# Interface replacements in a minibinder against RsmD

The target is the 16S rRNA (guanine(966)-N(2))-methyltransferase RsmD from Acidobacteriota.

Target sequence: MRVIAGILKGRRLKAPTWEGLRPTSDKLRETLFNILAPRMAGARVLDGYAGTGAVGIEALSRGAAAVTFVDSDRRAEALIAENLAHCGVTSGYAIIRSHVERALVDLRATPRSETFDLVFLDPPYESTRGDAGGKHHLDDIVAAAADVLAPNGIVVLEHARRWNSPESAGRARRTRLVPSGDSALSFYKLEREN

Starting binder sequence: MTLKEIAARVLDIMLDNGIDEITLSGEELPGDIRRTQRLERDEEGRPAIELVLADSAGIEVRMGVPLAPPSNMEATKDELRRAAELFERLRR

The two are predicted to dock like this:
């Protein structure tokens, strides 16, 4: 796995040594950042369920001003830190070891200067299990992510292709759905009053 | 020699001698909180601070903060203060 483009292009990213962490494919990251290209320069980015940190590190490489990585797994936290260090990144990052749901609540409570231009969410696909009659966990997470967006910010949710992402969640409305293999990317923006 | 050039030389001497733990704040933290602040440089030689805040319950924030020149050290202190405030919210 490698950084695809930008100032860190070609830097290697270490894979997890444990099972259960789904690696983000180079193809999916390329598709994502081709779409996000106009938004990257100077962007503040949250990489939720960050895993290896590949998405957030790609954002830094492409000109993001700051990335906040969130993952509840201590091994993921250590791996993100290793990958940042291996890429020579010493500033412009925060790594929060916390559940994403909790981190979003706490980030919303901070001053307005902590809003994000991009929130990327890649929850475990097991979280879609409740769609058949369980809790709508991902709706709540997307809604919470929308609450930390800057006015023109965007939430991107990676999910299983067969899972029907909601058309709206809280103040956010889905504006784009991009299938890619067995996965899909759903893009959400704040609804505008006008 | 400017104050900026003097500060950069002091940081170089510290790092060359293995002196990389620093304290930029005198604020006291509860006794179950671990705090480290380490000087680092990127590949272009620009100084930064790695801040790690952790408690016994497993909450942790790790942050890379650019080290501002002496004329604007309040910017660095503000970032460190904000990190501490976030950590306190997460642990509650």
């Amino acid at each position: 796995m490698r950084v695809i483009a930008g100032i860190l292009k070609g830097r290697r990213l270490k894979a997890p040594t444990w099972e259960g962490l789904r690696p983000t494919s180079d193809k999916l990251r390329e598709t994502l950042f081709n779409i996000l290209a106009p938004r990257m320069a100077g962007a503040r980015v949250l990489d939720g369920y960050a895993g290896t940190g590949a998405v957030g590190i790609e954002a830094l490489s492409r000109g993001a001003a700051a990335v906040t990585f969130v993952d509840s797994d201590r091994r993921a936290e250590a791996l993100i830190a290793e990958n940042l260090a291996h890429c020579g990144v010493t500033s412009g990052y925060a790594i929060i070891r916390s559940h994403v749901e909790r981190a979003l609540v706490d980030l919303r409570a901070t001053p307005r200067s902590e809003t994000f231009d991009l929130v990327f969410l890649d929850p475990p696909y097991e979280s879609t299990r409740g769609d058949a009659g369980g809790k709508h966990h991902l709706d709540d997470i997307v809604a919470a992510a929308a609450d930390v967006l800057a006015p023109n910010g965007i939430v991107v949710l990676e999910h299983a292709r067969r899972w029907n992402s909601p058309e709206s969640a809280g103040r956010a409305r889905r504006t784009r759905l991009v299938p890619s293999g067995d996965s899909a990317l759903s893009f959400y923006k704040l609804e505008r009053e006008n | 020699m400017t104050l900026k050039e003097i500060a950069a030389r002091v940081l170089d001497i510290m790092l060359d001698n293995g002196i990389d733990e620093i304290t930029l704040s005198g604020e006291e933290l509860p006794g179950d909180i671990r705090r480290t602040q380490r000087l680092e440089r990127d590949e272009e030689g620009r100084p930064a601070i790695e801040l790690v805040l952790a408690d016994s319950a497993g909450i942790e924030v790790r942050m890379g903060v650019p080290l501002a020149p002496p004329s604007n050290m309040e910017a660095t202190k503000d970032e460190l203060r904000r990190a501490a405030e976030l950590f306190e919210r997460l642990r509650r």

All structures and outcomes described here are computed predictions, and none comes from an experiment.

## 1. G58→Y + R92→E

G58→Y + R92→E is disfavored by the calculation relative to the parent, meaning the best design so far, here the starting binder. The replacements put an aromatic ring on binder strand 4 and reverse the charge of the last residue. Neither design is placed reliably on the target, so contacts offer no explanation.

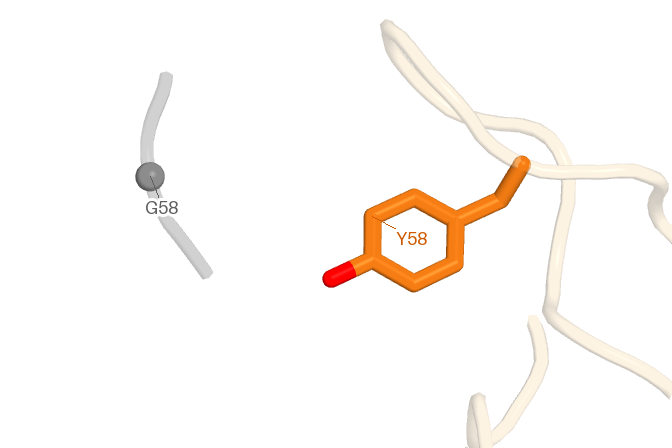
G58→Y, with the parent overlaid on the mutant's pose, the old residue gray and the new orange; target residues, blue in close-ups, are too distant to appear. The close-ups each come from a single predicted structure, whose polar contacts are dashed; some don't hold up in repeat predictions, and the text doesn't count them.

## 2. A48→Q + E60→R

With A48→Q + E60→R, the mutant is disfavored. Binder strand 3 gains a longer, polar side chain, and an acid on strand 4 becomes a base. Docking is uncertain before and after, leaving the cause open.

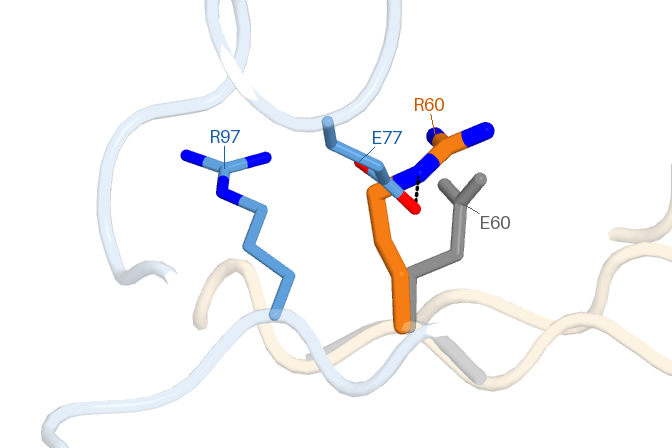
E60→R, shown with target E77 and R97.

## 3. D42→Y + G64→F

D42→Y + G64→F gives a mutant that the calculation disfavors. Both replacements introduce aromatic bulk, on binder strands 2 and 4 respectively, but no dependable binding mode emerges in which to interpret them.

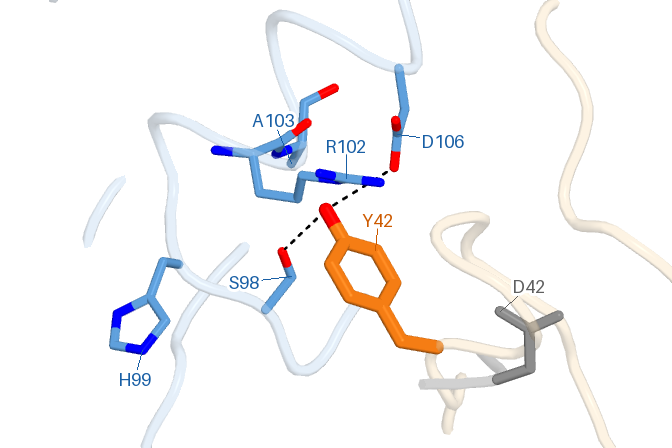
D42→Y, with the parent overlaid on the mutant's pose, beside target S98, H99, R102, A103 and D106.

## 4. E60→Q + M63→L

The pair E60→Q + M63→L is disfavored. These conservative changes to binder strand 4 neutralize an acid and exchange a flexible hydrophobic side chain for a branched one. The binder's position on the target remains unresolved.

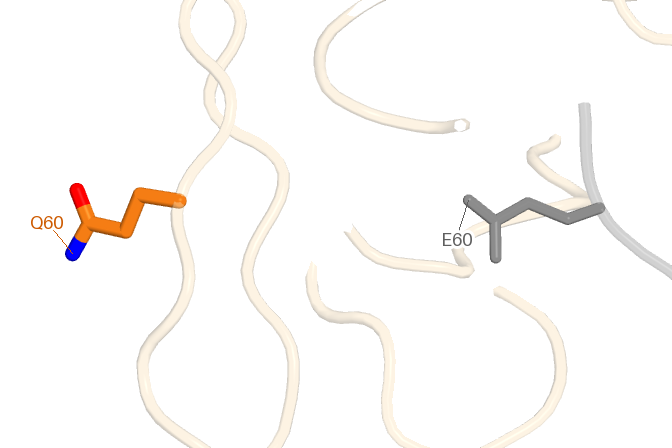
E60→Q, with the parent overlaid on the mutant's pose and no target residue near enough to draw.

## 5. E60→S + L67→D

Combining E60→S + L67→D is disfavored by the calculation. Serine shortens and neutralizes a side chain on binder strand 4, while aspartate puts a charge in place of a hydrophobic residue in the following loop. There is still no trustworthy interface to inspect, and the starting binder remains the parent.

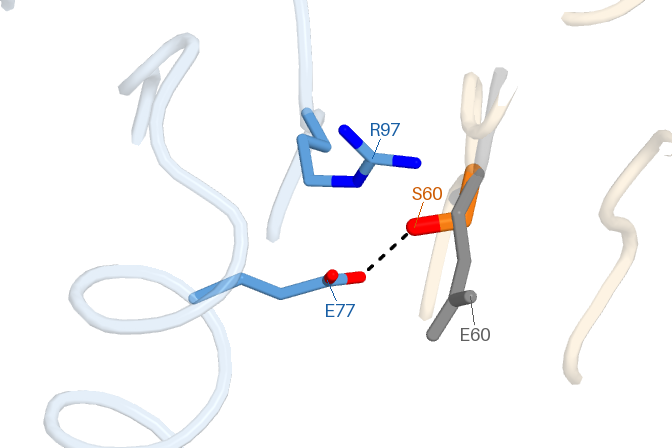
E60→S, shown with target E77 and R97.

## 6. E60→S + E85→A

E60→S + E85→A is strongly favored by the calculation, and this mutant becomes the parent. The previously unsettled binder now adopts a defined position. Its S60 forms a backbone-to-backbone hydrogen bond with target R97, pairing strand 4 with a target strand, and also hydrogen bonds to target E77. Binder A85, on helix 2, makes no lasting contact.

A small hydroxyl plausibly suits the acidic E77 better than a glutamate, which would repel it. Yet the same serine is disfavored alongside L67→D, and neither of the present replacements is tested alone, so the gain belongs to the pair.

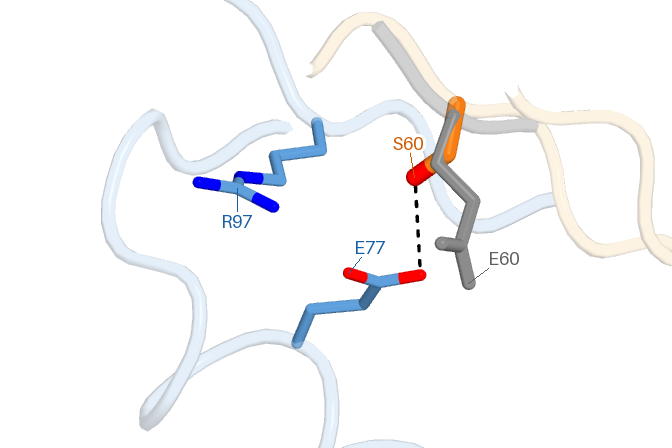
E60→S, with target E77 and R97 alongside.

## 7. V61→R + P66→Q

V61→R + P66→Q is strongly disfavored against the new parent. On the parent's strand 4, V61 grazes target I95 and I96, and P66 rests against target S91. The mutant loses its defined placement. A long, charged side chain may fit poorly beside the isoleucines, and losing proline may loosen the strand's end, but the effects cannot be separated here.

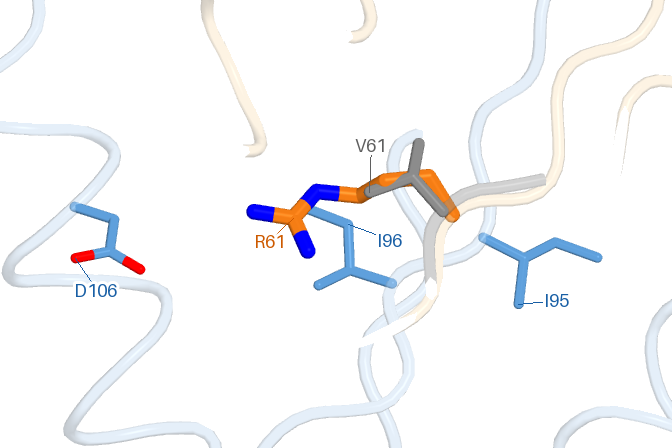
V61→R, shown with target I95, I96 and D106.

## 8. P66→N

On its own, P66→N is strongly disfavored by the calculation. Binder P66 lies against target S91, whereas the asparagine mutant cannot be docked reliably. Proline's ring both restricts the backbone and offers a compact packing surface. Neither asparagine nor glutamine reproduces these features, which may account for both results at this position.

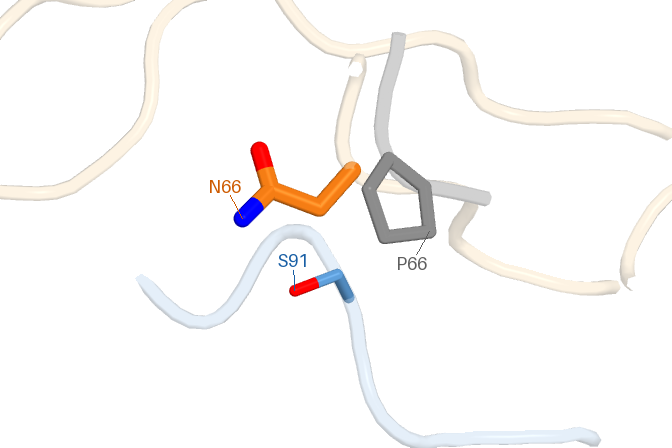
P66→N, shown with target S91.

## 9. R82→A

The replacement R82→A is disfavored. From binder helix 2, the arginine just reaches target E114, while alanine makes no persistent contact. Even a glancing approach between opposite charges may therefore be useful.

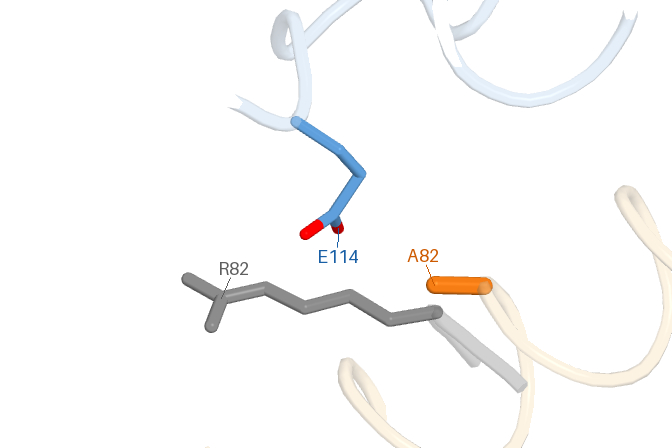
R82→A, shown with target E114.

## 10. R41→K

R41→K yields a mutant that the calculation strongly favors, and it is carried forward. This position on binder strand 2 keeps its positive charge, and arginine and lysine alike only brush target T90. The contacts do not explain so large a gain.

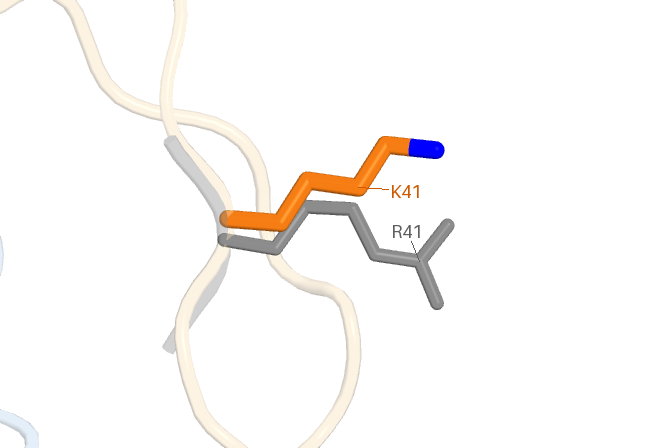
R41→K, with no target residue near enough to draw.

## 11. R35→M + E40→K

Together, R35→M + E40→K are favored, and both enter the parent. They lie on binder strand 2, where position 35 has no consistent target contact before or after. At position 40, glutamate only skims target T90, whereas lysine settles against it. Lysine's longer hydrocarbon stem may cover the threonine better, although a contribution from M35 cannot be excluded.

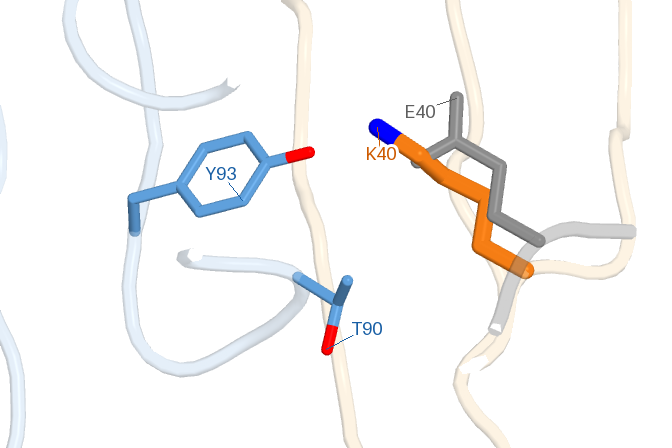
E40→K, shown with target T90 and Y93.

## 12. G64→R + R82→A

G64→R + R82→A is strongly disfavored by the calculation. Binder G64 makes backbone hydrogen bonds with target G92 and Y93. Arginine keeps these, presses against target T90, S91 and Y93, and adds a hydrogen bond to Y93. However, binder K40 and A48 lose their contact with T90, and binder E43 loses its salt bridge to target R11. The added bulk seems to displace neighboring parts of the binder.

Meanwhile, binder A82 gives up the packing and salt bridge that R82 makes with target E114 in this parent. A like-charge approach to target R44 disappears, but another arises between binder E79 and E114. Since R82→A alone is disfavored in an earlier parent, both replacements may share the cost.

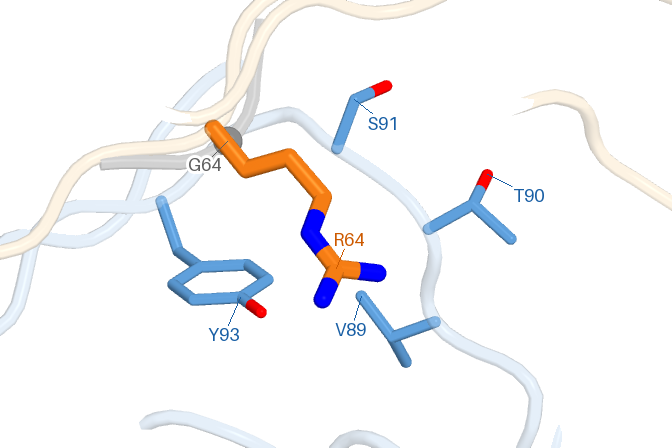
G64→R, shown with target V89, T90, S91 and Y93.

## 13. E50→R + I59→F

With E50→R + I59→F, the result is a disfavored mutant. On binder strand 3, E50 hydrogen bonds to target Y93, which arginine scarcely reaches. Binder position 59 stays in marginal contact with target R97. The lost bond is the likelier cause, since a carboxylate is a good acceptor for a tyrosine hydroxyl, but the pair does not isolate it.

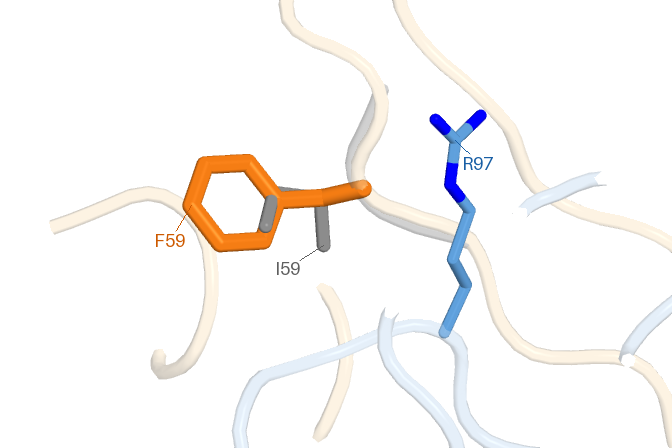
I59→F, shown with target R97.

## 14. I59→Q

I59→Q is neither favored nor disfavored, and the parent is retained. Either side chain on binder strand 4 only grazes target R97, suggesting a tolerant position. Binder R82 also ceases to lie near the like-charged target R44, without evident benefit.

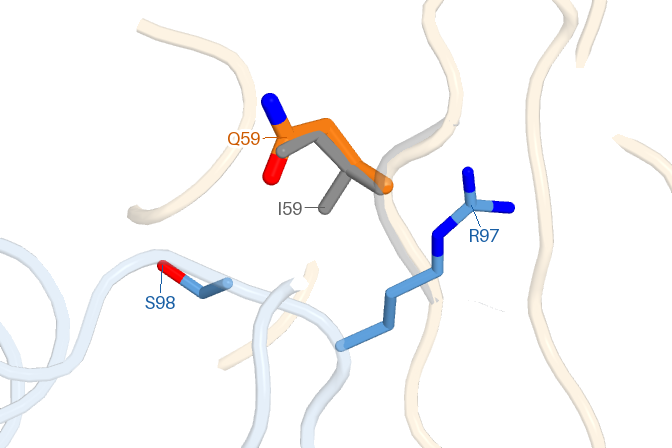
I59→Q, shown with target R97 and S98.

## 15. E43→D + M63→F

E43→D + M63→F leaves the calculation essentially indifferent, so neither replacement is kept. In a binder loop, the shorter aspartate loses the salt bridge to target R11. On strand 4, phenylalanine sits against target A94 as methionine does, and elsewhere binder R92 comes near the like-charged target R102. Either the salt bridge matters little or the ring offsets its loss.

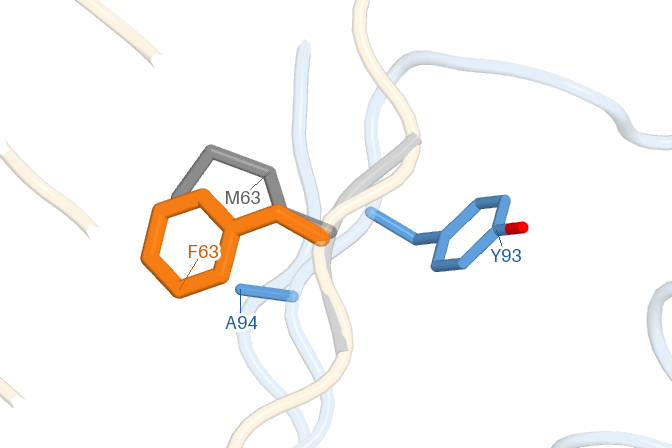
M63→F, shown with target Y93 and A94.

## 16. P30→S + G64→N

The mutant P30→S + G64→N is strongly disfavored. Binder loop position 30 has no stable target contact in either form. Binder N64 preserves the backbone pairing with target G92 and Y93, hydrogen bonds to Y93 and the T90 backbone, and leans on Y93. In exchange, binder K40, E50 and R62 lose their respective interactions with target T90, Y93 and A81.

As with arginine, a side chain at position 64 appears to gain local contacts at the expense of the wider interface. Removing the loop proline could also affect the binder's fold.

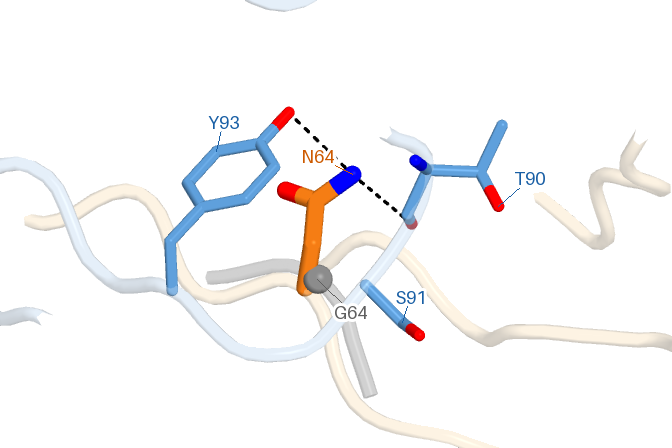
G64→N, shown with target T90, S91 and Y93.

## The resulting design and the target's preferences

The best design is mutant 11, which carries R35→M + E40→K + R41→K + E60→S + E85→A. It is strongly favored over the starting binder, and its interface is predicted with confidence.

Final binder sequence: MTLKEIAARVLDIMLDNGIDEITLSGEELPGDIRMTQRLKKDEEGRPAIELVLADSAGISVRMGVPLAPPSNMEATKDELRRAAALFERLRR

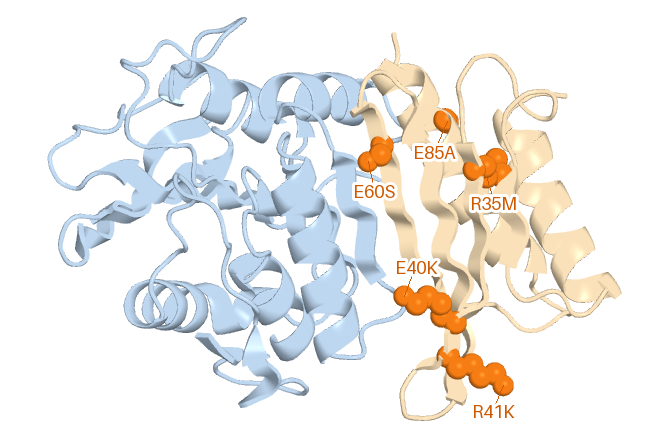
The whole final complex, with the target pale blue, the binder pale orange and the side chains that differ from the start as orange spheres.

The predictions favor a binder that pairs a strand with the target's backbone: binder S60 with target R97, R62 with I95, and G64 with G92 and Y93. Along this strand, the preferred design has a small hydroxyl at 60 facing target E77, a long side chain at 62 across target A81, Y93 and I95, a hydrophobic residue at 63 over target A94, glycine at 64, and proline at 66 against target S91.

Nearby, binder K40 and A48 cover target T90, and the acidic E50 hydrogen bonds to target Y93. Lysine is preferred to arginine at binder position 41, for unclear reasons. On helix 2, binder R82 supplies a positive charge for target E114, L86 lies against target I96 and L107, and L90 against I96 and D106. The backbone of binder R89 and L90 hydrogen bonds to target R102.

The predictions argue against replacing binder P66 or shortening R82 to alanine. With less certainty, because the evidence comes from paired replacements, they also argue against adding a side chain at 64 or placing arginine at 50 or 61. Binder positions 43 and 59 appear more forgiving.